Designing a minibinder for a GCN5-related N-acetyltransferase

The starting design is a 71-residue minibinder with four helices, lying against a mostly helical face of its target, a GCN5-related N-acetyltransferase from Coriobacteriales. All structures and binding changes described here are computed predictions, not experimental observations.

Target sequence: MPQATSGVIHRPFEDADFDAVVDICVRIWCTGVEGVYDRMIFGRVMTAGALRRSQIATVATKDGVVVGACFGGLSQGGSSTTNEVWSVRFDELMTIARKRAKIGGIEVEETLFSRLRMYTTADVFISFGYTNAESEVNLLVVDPRHMHEGIGTRLFEDMVLALCSEDAHGCFVVLREDYDLEFFEHRGLSCIQRKGGASGDTGDRVIYLYGRRL

Starting design: MLKRLERVLKSIESGNVDVKEAIDVLKEYFEKKNIGSPDDGSVTPEEDKVGRKILKELRKKHPKELMKAFL

A model of the two together, with the target as the first chain:
């Protein structure tokens, strides 16, 4: 349902929004990846990867332009609930990304394996069935040009309400150390697990699990 | 991959598991699931079903080893 607050409308994600969300992801997460082709490969994989794990997907638009997105998934049964359409699309995108990594796309390869570690961490955590593992925020992005307008807070709060309405009693998010951890702390999440660092299994990047009760 | 997954699952169920080997096979499963294999892409439905069972059984029988390896 659209909501018009300060010229920003929040509505369900539609397939036509995919490229716009990818562009935001590229602006946020691919600044160190050289080459437009490799950045677009990674951005598409990130976005589709989050969608394949999500049943609730929302965008924020301003003047008809997507400026933010939040995707969330349900995992009460001890495994992530998959979206079949986006799983097929993700597999196709991953085939392209893996072929690129194989032939010398080192930055793409490193990025893909970072994502592998994050998805694996989420799946193993979900298998433990903790209350905070009952749902996951799989993507929360805001176009950097529209930060400090409350868009991210509204996207997250709407996601929490939606997850609660699906009878989830907790949620978590998998973060890297270069993410805005303080944003999530202000939303009531706390660190459940920290893995990696100077000599950790995740290379030189720390992975955090943050969670809260709902 | 399916035969290796099935062998590991049977070993867990029988109590004769090499836990390090099971974790290594589970890591291969996650790689194929999330990145794909050059030869045949993502996991098949059968592979995914067995991989999820392995994860569930390791969580039940060897939770500390599972946590140490992945969390």
């Amino acid at each position: 349902m659209p909501q018009a607050t300060s010229g920003v409308i929040h509505r369900p994600f539609e397939d036509a929004d995919f490229d716009a969300v990818v562009d935001i992801c590229v602006r946020i997460w691919c600044t160190g990846v050289e080459g437009v082709y490799d950045r677009m490969i990674f951005g598409r994989v990130m976005t589709a990867g989050a969608l394949r794990r999500s049943q609730i997907a929302t965008v924020a638009t301003k003047d008809g332009v997507v400026v933010g997105a939040c995707f969330g998934g349900l995992s009460q049964g001890g495994s992530s609930t998959t979206n079949e359409v986006w799983s097929v699309r993700f597999d196709e995108l991953m085939t392209i990304a893996r072929k690129r990594a194989k032939i010398g796309g080192i930055e793409v390869e490193e990025t893909l394996f970072s994502r592998l570690r994050m998805y694996t961490t989420a799946d193993v955590f979900i298998s433990f069935g903790y209350t905070n593992a009952e749902s996951e925020v799989n993507l929360l992005v805001v176009d950097p040009r529209h930060m400090h307008e409350g868009i991210g807070t509204r996207l997250f709060e709407d996601m929490v309400l939606a997850l609660c309405s699906e009878d989830a009693h907790g949620c978590f998010v998998v973060l890297r150390e270069d993410y805005d951890l303080e944003f999530f702390e202000h939303r009531g999440l706390s660190c459940i697990q920290r893995k990696g660092g100077a000599s950790g299994d995740t290379g030189d990047r720390v992975i955090y699990l943050y969670g809260r009760r709902l | 991959m399916l035969k290796r997954l099935e062998r590991v699952l049977k070993s867990i169920e029988s109590g004769n598991v090499d836990v390090k080997e099971a974790i290594d096979v589970l890591k291969e499963y996650f790689e194929k699931k999330n990145i794909g294999s050059p030869d045949d892409g993502s996991v098949t439905p059968e592979e995914d079903k067995v991989g999820r069972k392995i994860l569930k059984e390791l969580r039940k029988k060897h939770p500390k080893e599972l946590m140490k390896a992945f969390l």

On the binder's second helix, F30 meets target T120, D123 and V124, while I35 sits among target M94, R98, F113 and L116. The third helix crosses target S127. The fourth helix and the terminal L71 gather around the target's hydrophobic V124 and F128, and the binder's backbone hydrogen-bonds to target Q193 and K195. Each candidate is made from the incumbent, the best design so far.

What happens with S37W and F70L? Binder S37, in a loop, grazes target R98, and F70 rests against target T120 and V124.

Prediction: The pair is harmful, and the candidate cannot be placed reliably on the target. Leucine may cover the target helix less fully than a ring, or tryptophan may crowd the loop.

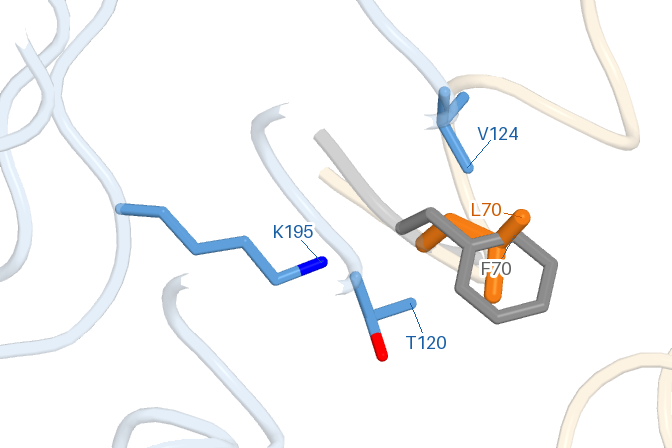
F70L, laid onto the earlier design's pose, with the old side chain gray, the new one orange, and target T120, V124 and K195 blue. The close-ups each come from a single predicted structure, whose polar contacts are dashed; the text follows the consensus of the predictions, so the two can differ.

How do R52A and L71S fare? Binder R52 just reaches target S79. L71 nestles among target T121, V124, F125 and F128, its backbone bonded to Q193.

Prediction: They are expected to be harmful, with no dependable bound structure. A small polar serine probably leaves the hydrophobic patch poorly filled, though the alanine may contribute.

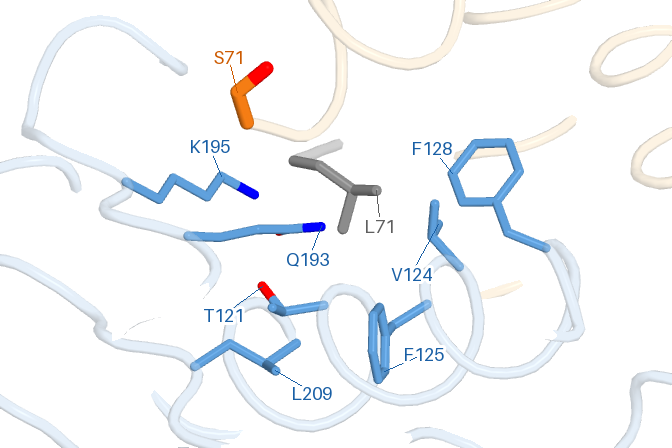
L71S among target T121, V124, F125, F128 and Q193.

What about F30Y with F70V? Both binder phenylalanines touch target T120 and V124, and F30 also reaches D123.

Prediction: This combination is harmful and leaves the binding geometry uncertain. Tyrosine's hydroxyl may be awkward to bury, and valine offers less hydrophobic surface.

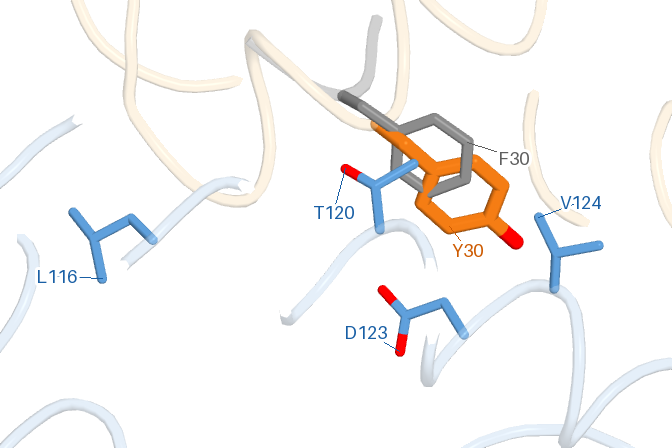
F30Y near target L116, T120, D123 and V124.

And F30H with S42A? These replace the binder ring over target T120, D123 and V124, and a loop serine that skims target D91.

Prediction: The effect is harmful, and no clear arrangement emerges. Histidine, like tyrosine, is more polar than phenylalanine, which may suit this spot poorly, but neither is tested alone.

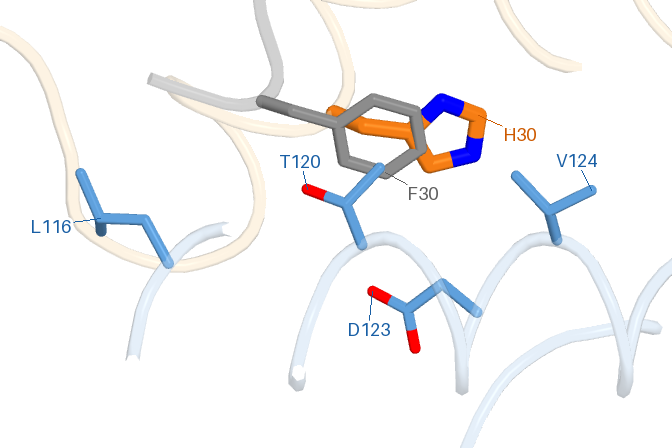
F30H beside target L116, T120, D123 and V124.

What do I35W and L71T do? Binder I35 contacts target M94, R98, F113 and L116, while L71 occupies the target patch around F125.

Prediction: Together they are harmful, and the new contacts cannot be trusted. Threonine may share serine's drawback of being too short and polar, and tryptophan may be too bulky.

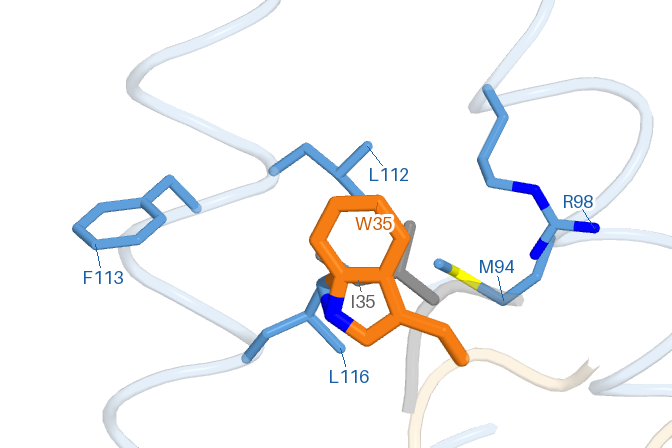
I35W with target M94, R98, F113 and L116.

How does I35R with L66I compare? Besides binder I35, next to target R98 and F113, this alters a leucine lying on target V124 and F128.

Prediction: It comes out harmful, without a settled position on the target. Arginine may fit badly beside target R98, or isoleucine's branching may disturb the fourth helix.

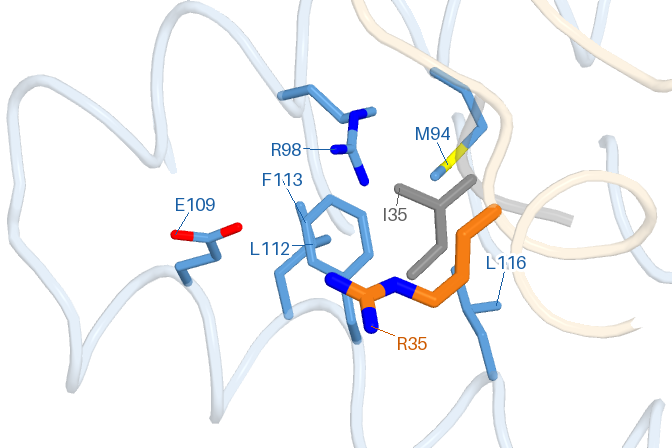
I35R near target M94, R98, E109, F113 and L116.

What follows from D48R and R59A, both in the third helix? Binder D48 has no lasting target contact. R59 leans on target S127 and F128 and hydrogen-bonds to the S127 backbone.

Prediction: The pair is predicted to be helpful and enters the incumbent. A59 loses the hydrogen bond but touches both target residues, while R48 makes no steady contact. Binder N34 now bonds to target T120, and binder K56 to the backbone of target G77. Against this, binder P63 leaves target F128, and binder K33 nears the similarly charged target R53. A small residue at 59 may let the helix settle differently, although the two mutations cannot be separated.

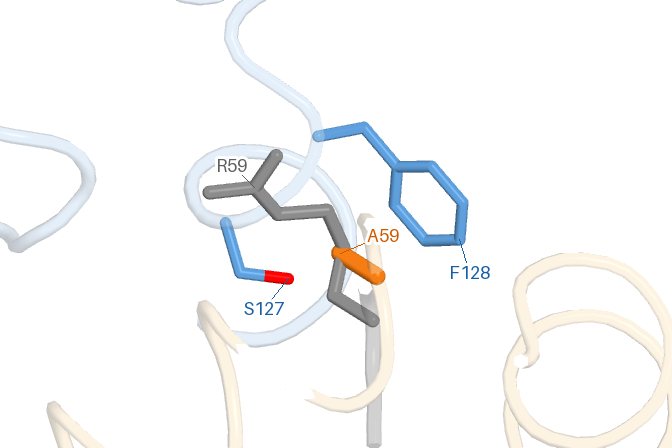
R59A against target S127 and F128.

What about I35F and A59P? Binder I35 sits in the target cluster around F113, with a backbone bond to R98, and A59 meets target S127 and F128.

Prediction: These mutations are harmful, yielding no reliable complex. Proline probably distorts the third helix, and the larger ring at 35 may add strain.

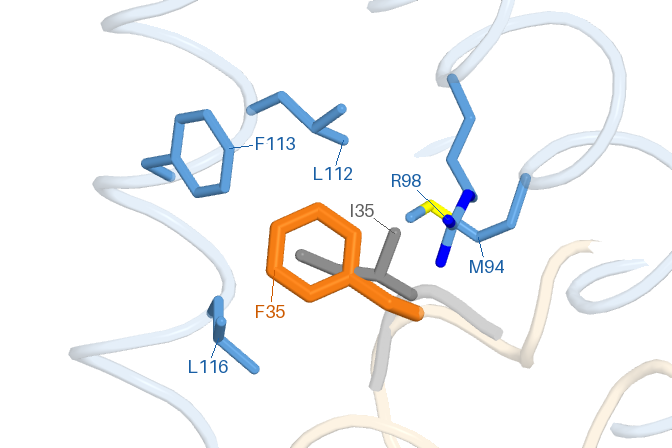
I35F among target M94, R98, F113 and L116.

How do E31D and I35K fare? In the incumbent, binder E31 has no steady partner, while I35 still contacts target M94, R98, F113 and L116.

Prediction: They are helpful, and both carry forward. Of those partners, K35 keeps only F113, and D31 finds none. The backbones of binder K33 and N34 now bond to target R98, K33 is no longer close to target R53, and binder P63 regains target F128. The benefit may come from this repositioning, which could stem from either mutation.

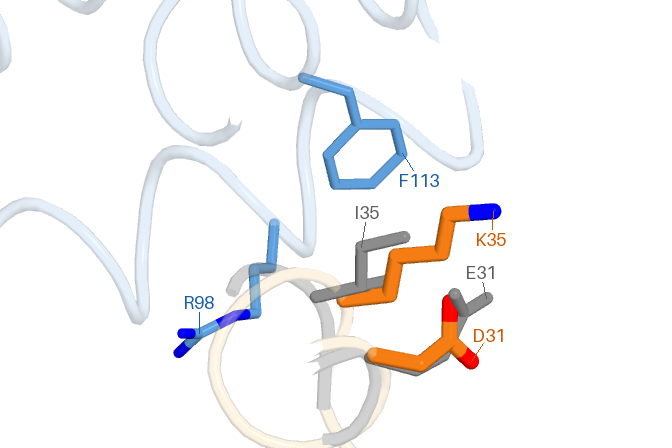
I35K and E31D with target R98 and F113, the old binder laid onto the new pose.

What happens with K33M and A59L? Binder K33 bonds through its backbone to target R98, and A59 lies against target S127 and F128.

Prediction: The result is very harmful, and how this candidate would sit is unclear. Leucine may be too large for the space around alanine, though methionine's share is unknown.

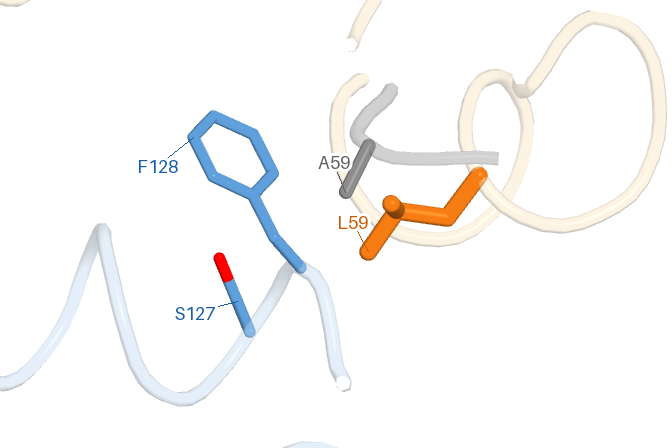
A59L beside target S127 and F128.

And R48K with R52M? Binder R48 has no consistent contact, and binder R52 only brushes target S79.

Prediction: This pairing is helpful and becomes the incumbent. K48 and M52 engage the target as little as their predecessors. Binder K56 gains a hydrogen bond to target S79, while binder F30 and L71 lose target V124 and T121 respectively. These contacts do not clearly explain the gain.

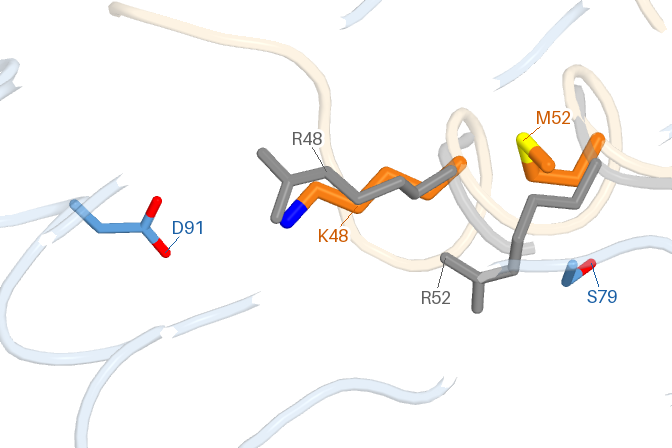
R52M and R48K with target S79 and D91.

What do K35L and H62F do? Binder K35 rests on target F113, and the loop residue H62 has no stable partner.

Prediction: They are predicted to be strongly harmful. L35 still meets target F113, F62 remains unengaged, and binder F30 recovers target V124. The contacts offer little explanation, but both mutations add hydrophobic surface that may stay exposed.

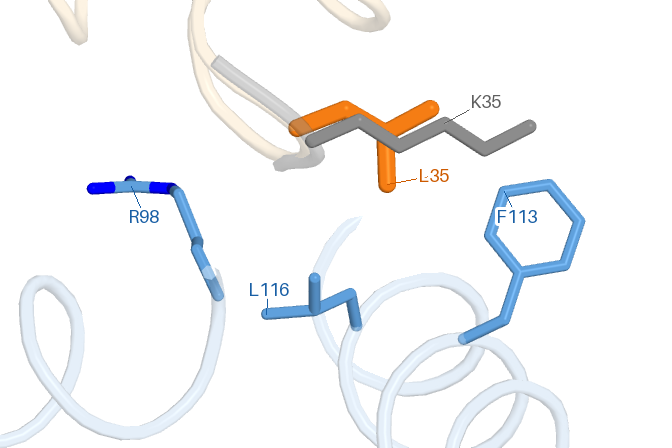
K35L near target R98, F113 and L116.

How about K35W and P63W? Binder K35 and P63 touch target F113 and F128 respectively.

Prediction: The two tryptophans are very harmful. W63 keeps target F128, while W35 spreads over target F113, L116 and R117 and makes a backbone bond to R98. However, binder K33 and N34 lose their bonds to target R98, binder K56 loses its bond to target S79, and K33 again approaches target R53. The extra bulk appears to displace useful polar contacts.

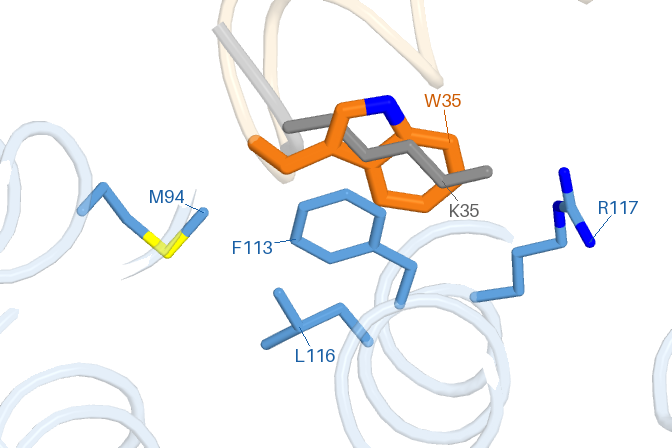
K35W with target M94, F113, L116 and R117, the old binder laid onto the new pose.

What comes of N34H and P38E? Binder N34 touches target L116 and hydrogen-bonds to target T120 and, through its backbone, R98. Binder P38 grazes target K102.

Prediction: The change is harmful, although H34 keeps those contacts and adds a bond to the backbone of target L116. E38 has no steady partner. The contacts do not account for the decline; losing proline may loosen the loop.

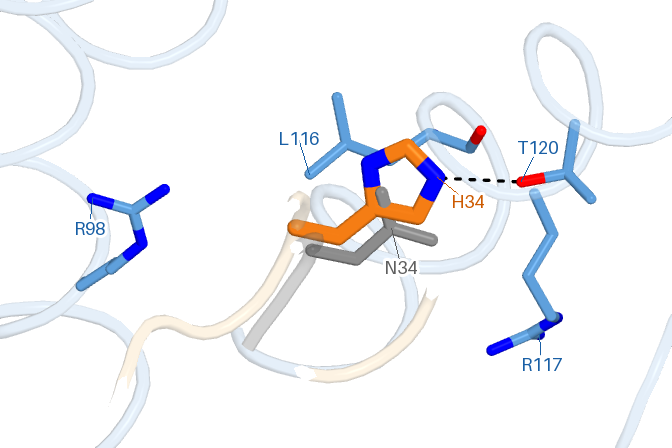
N34H among target R98, L116, R117 and T120.

What about N34A with A59S? These alter the binder asparagine bonded to target T120 and the alanine against target S127 and F128.

Prediction: A strongly harmful effect is expected. A34 retains target R98 and L116 but loses T120. S59 adds a bond to the backbone of target S127, while binder K56 loses its bond to target S79. The missing T120 bond is a plausible cause, though it is not isolated.

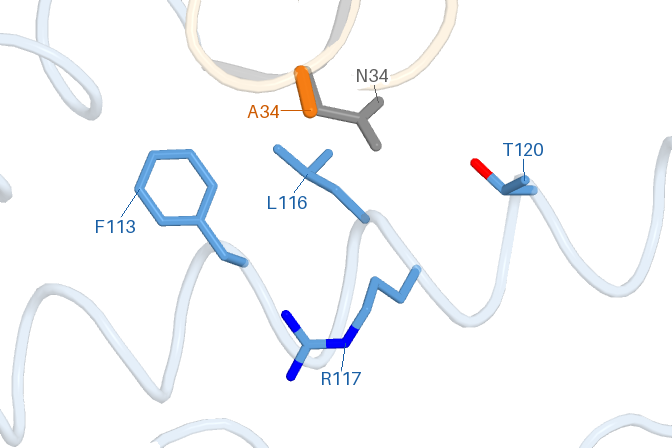
N34A near target F113, L116, R117 and T120.

How do L55Q and F70W compare? Binder L55 covers target V124 and S127, and F70 also meets V124.

Prediction: They are very harmful. Q55 gives up target V124 and bonds to the backbone of target D123, while W70 spans target T120 and V124. The bond from binder K56 to target S79 disappears. A polar glutamine is probably a poor substitute for leucine beside the target's valine, and the larger ring may also matter.

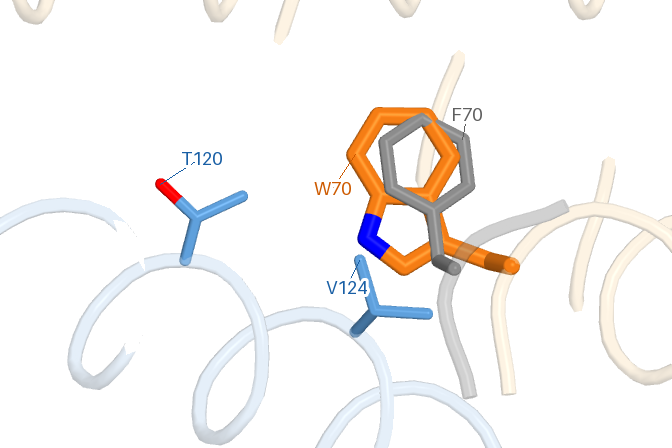
F70W against target T120 and V124.

What happens with N34Y and S42P? Binder N34 engages target R98, L116 and T120, and S42 lightly contacts R98.

Prediction: Together they prove severely harmful in the model. Y34 touches target L116 and Y119 and bonds to target R52 and D123, abandoning R98 and T120. P42 rests on target R98, but binder K33 loses its bond there. Tyrosine's long reach may pull the second helix out of register, or proline may reshape the loop.

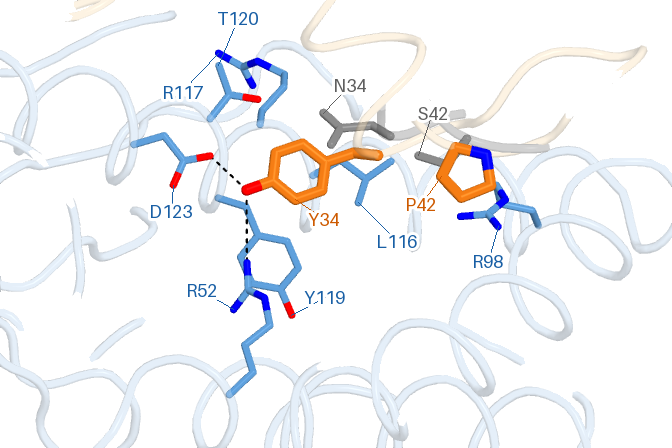
N34Y and S42P with target R52, R98, L116, Y119, T120 and D123.

What do E13K and K33L do? Binder E13, in the first helix, has no steady target contact. K33 forms a salt bridge with target D123 and a backbone bond to target R98.

Prediction: The pair is harmless, changing little, so the incumbent stays. K13 makes no steady contact, and L33 keeps the backbone bond. The salt bridge and the bond from binder K56 to target S79 both go, suggesting that neither is essential, although binder L55 newly touches target D123 and may compensate.

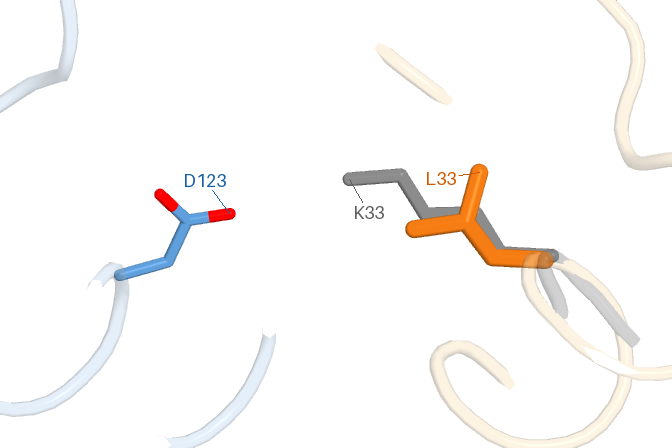
K33L beside target D123.

The best design overall carries E31D, I35K, D48K, R52M and R59A relative to the start. It is predicted to bind far better than the starting design, and its interface is modelled with confidence.

Final design: MLKRLERVLKSIESGNVDVKEAIDVLKEYFDKKNKGSPDDGSVTPEEKKVGMKILKELAKKHPKELMKAFL

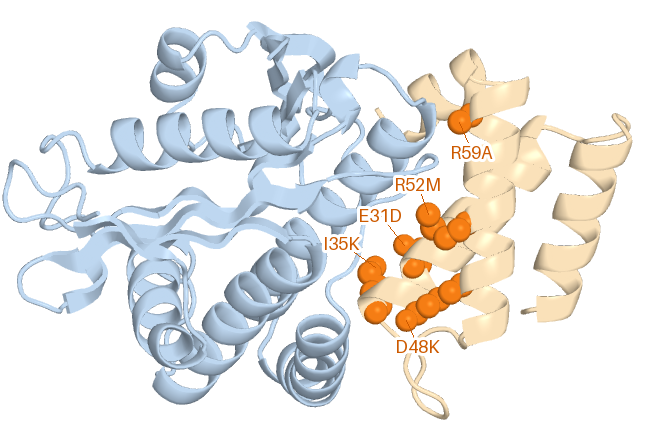
The final complex, with the target pale blue, the binder pale orange, and side chains that differ from the start as orange spheres.

The predictions favor hydrophobic cover over the target's V124, F125 and F128 patch, supplied by binder L55, P63, L66, M67, F70 and L71, with F30 against target T120 and a small alanine at binder position 59. They also favor hydrogen bonds around that core: from binder N34 to target T120, from the backbone at binder 33 and 34 to target R98, from binder K56 to target G77, and from the binder's C-terminal backbone to target Q193 and K195. Lysine is preferred at binder position 35, at least alongside D31, whereas 33 tolerates leucine.

Because every mutation comes paired with another, these preferences are inferences. With that caution, the predictions argue against more polar side chains at binder positions 30, 55 and 71, against replacing N34 or F70, against aromatics, leucine or arginine at 35, and against proline, leucine or serine at 59.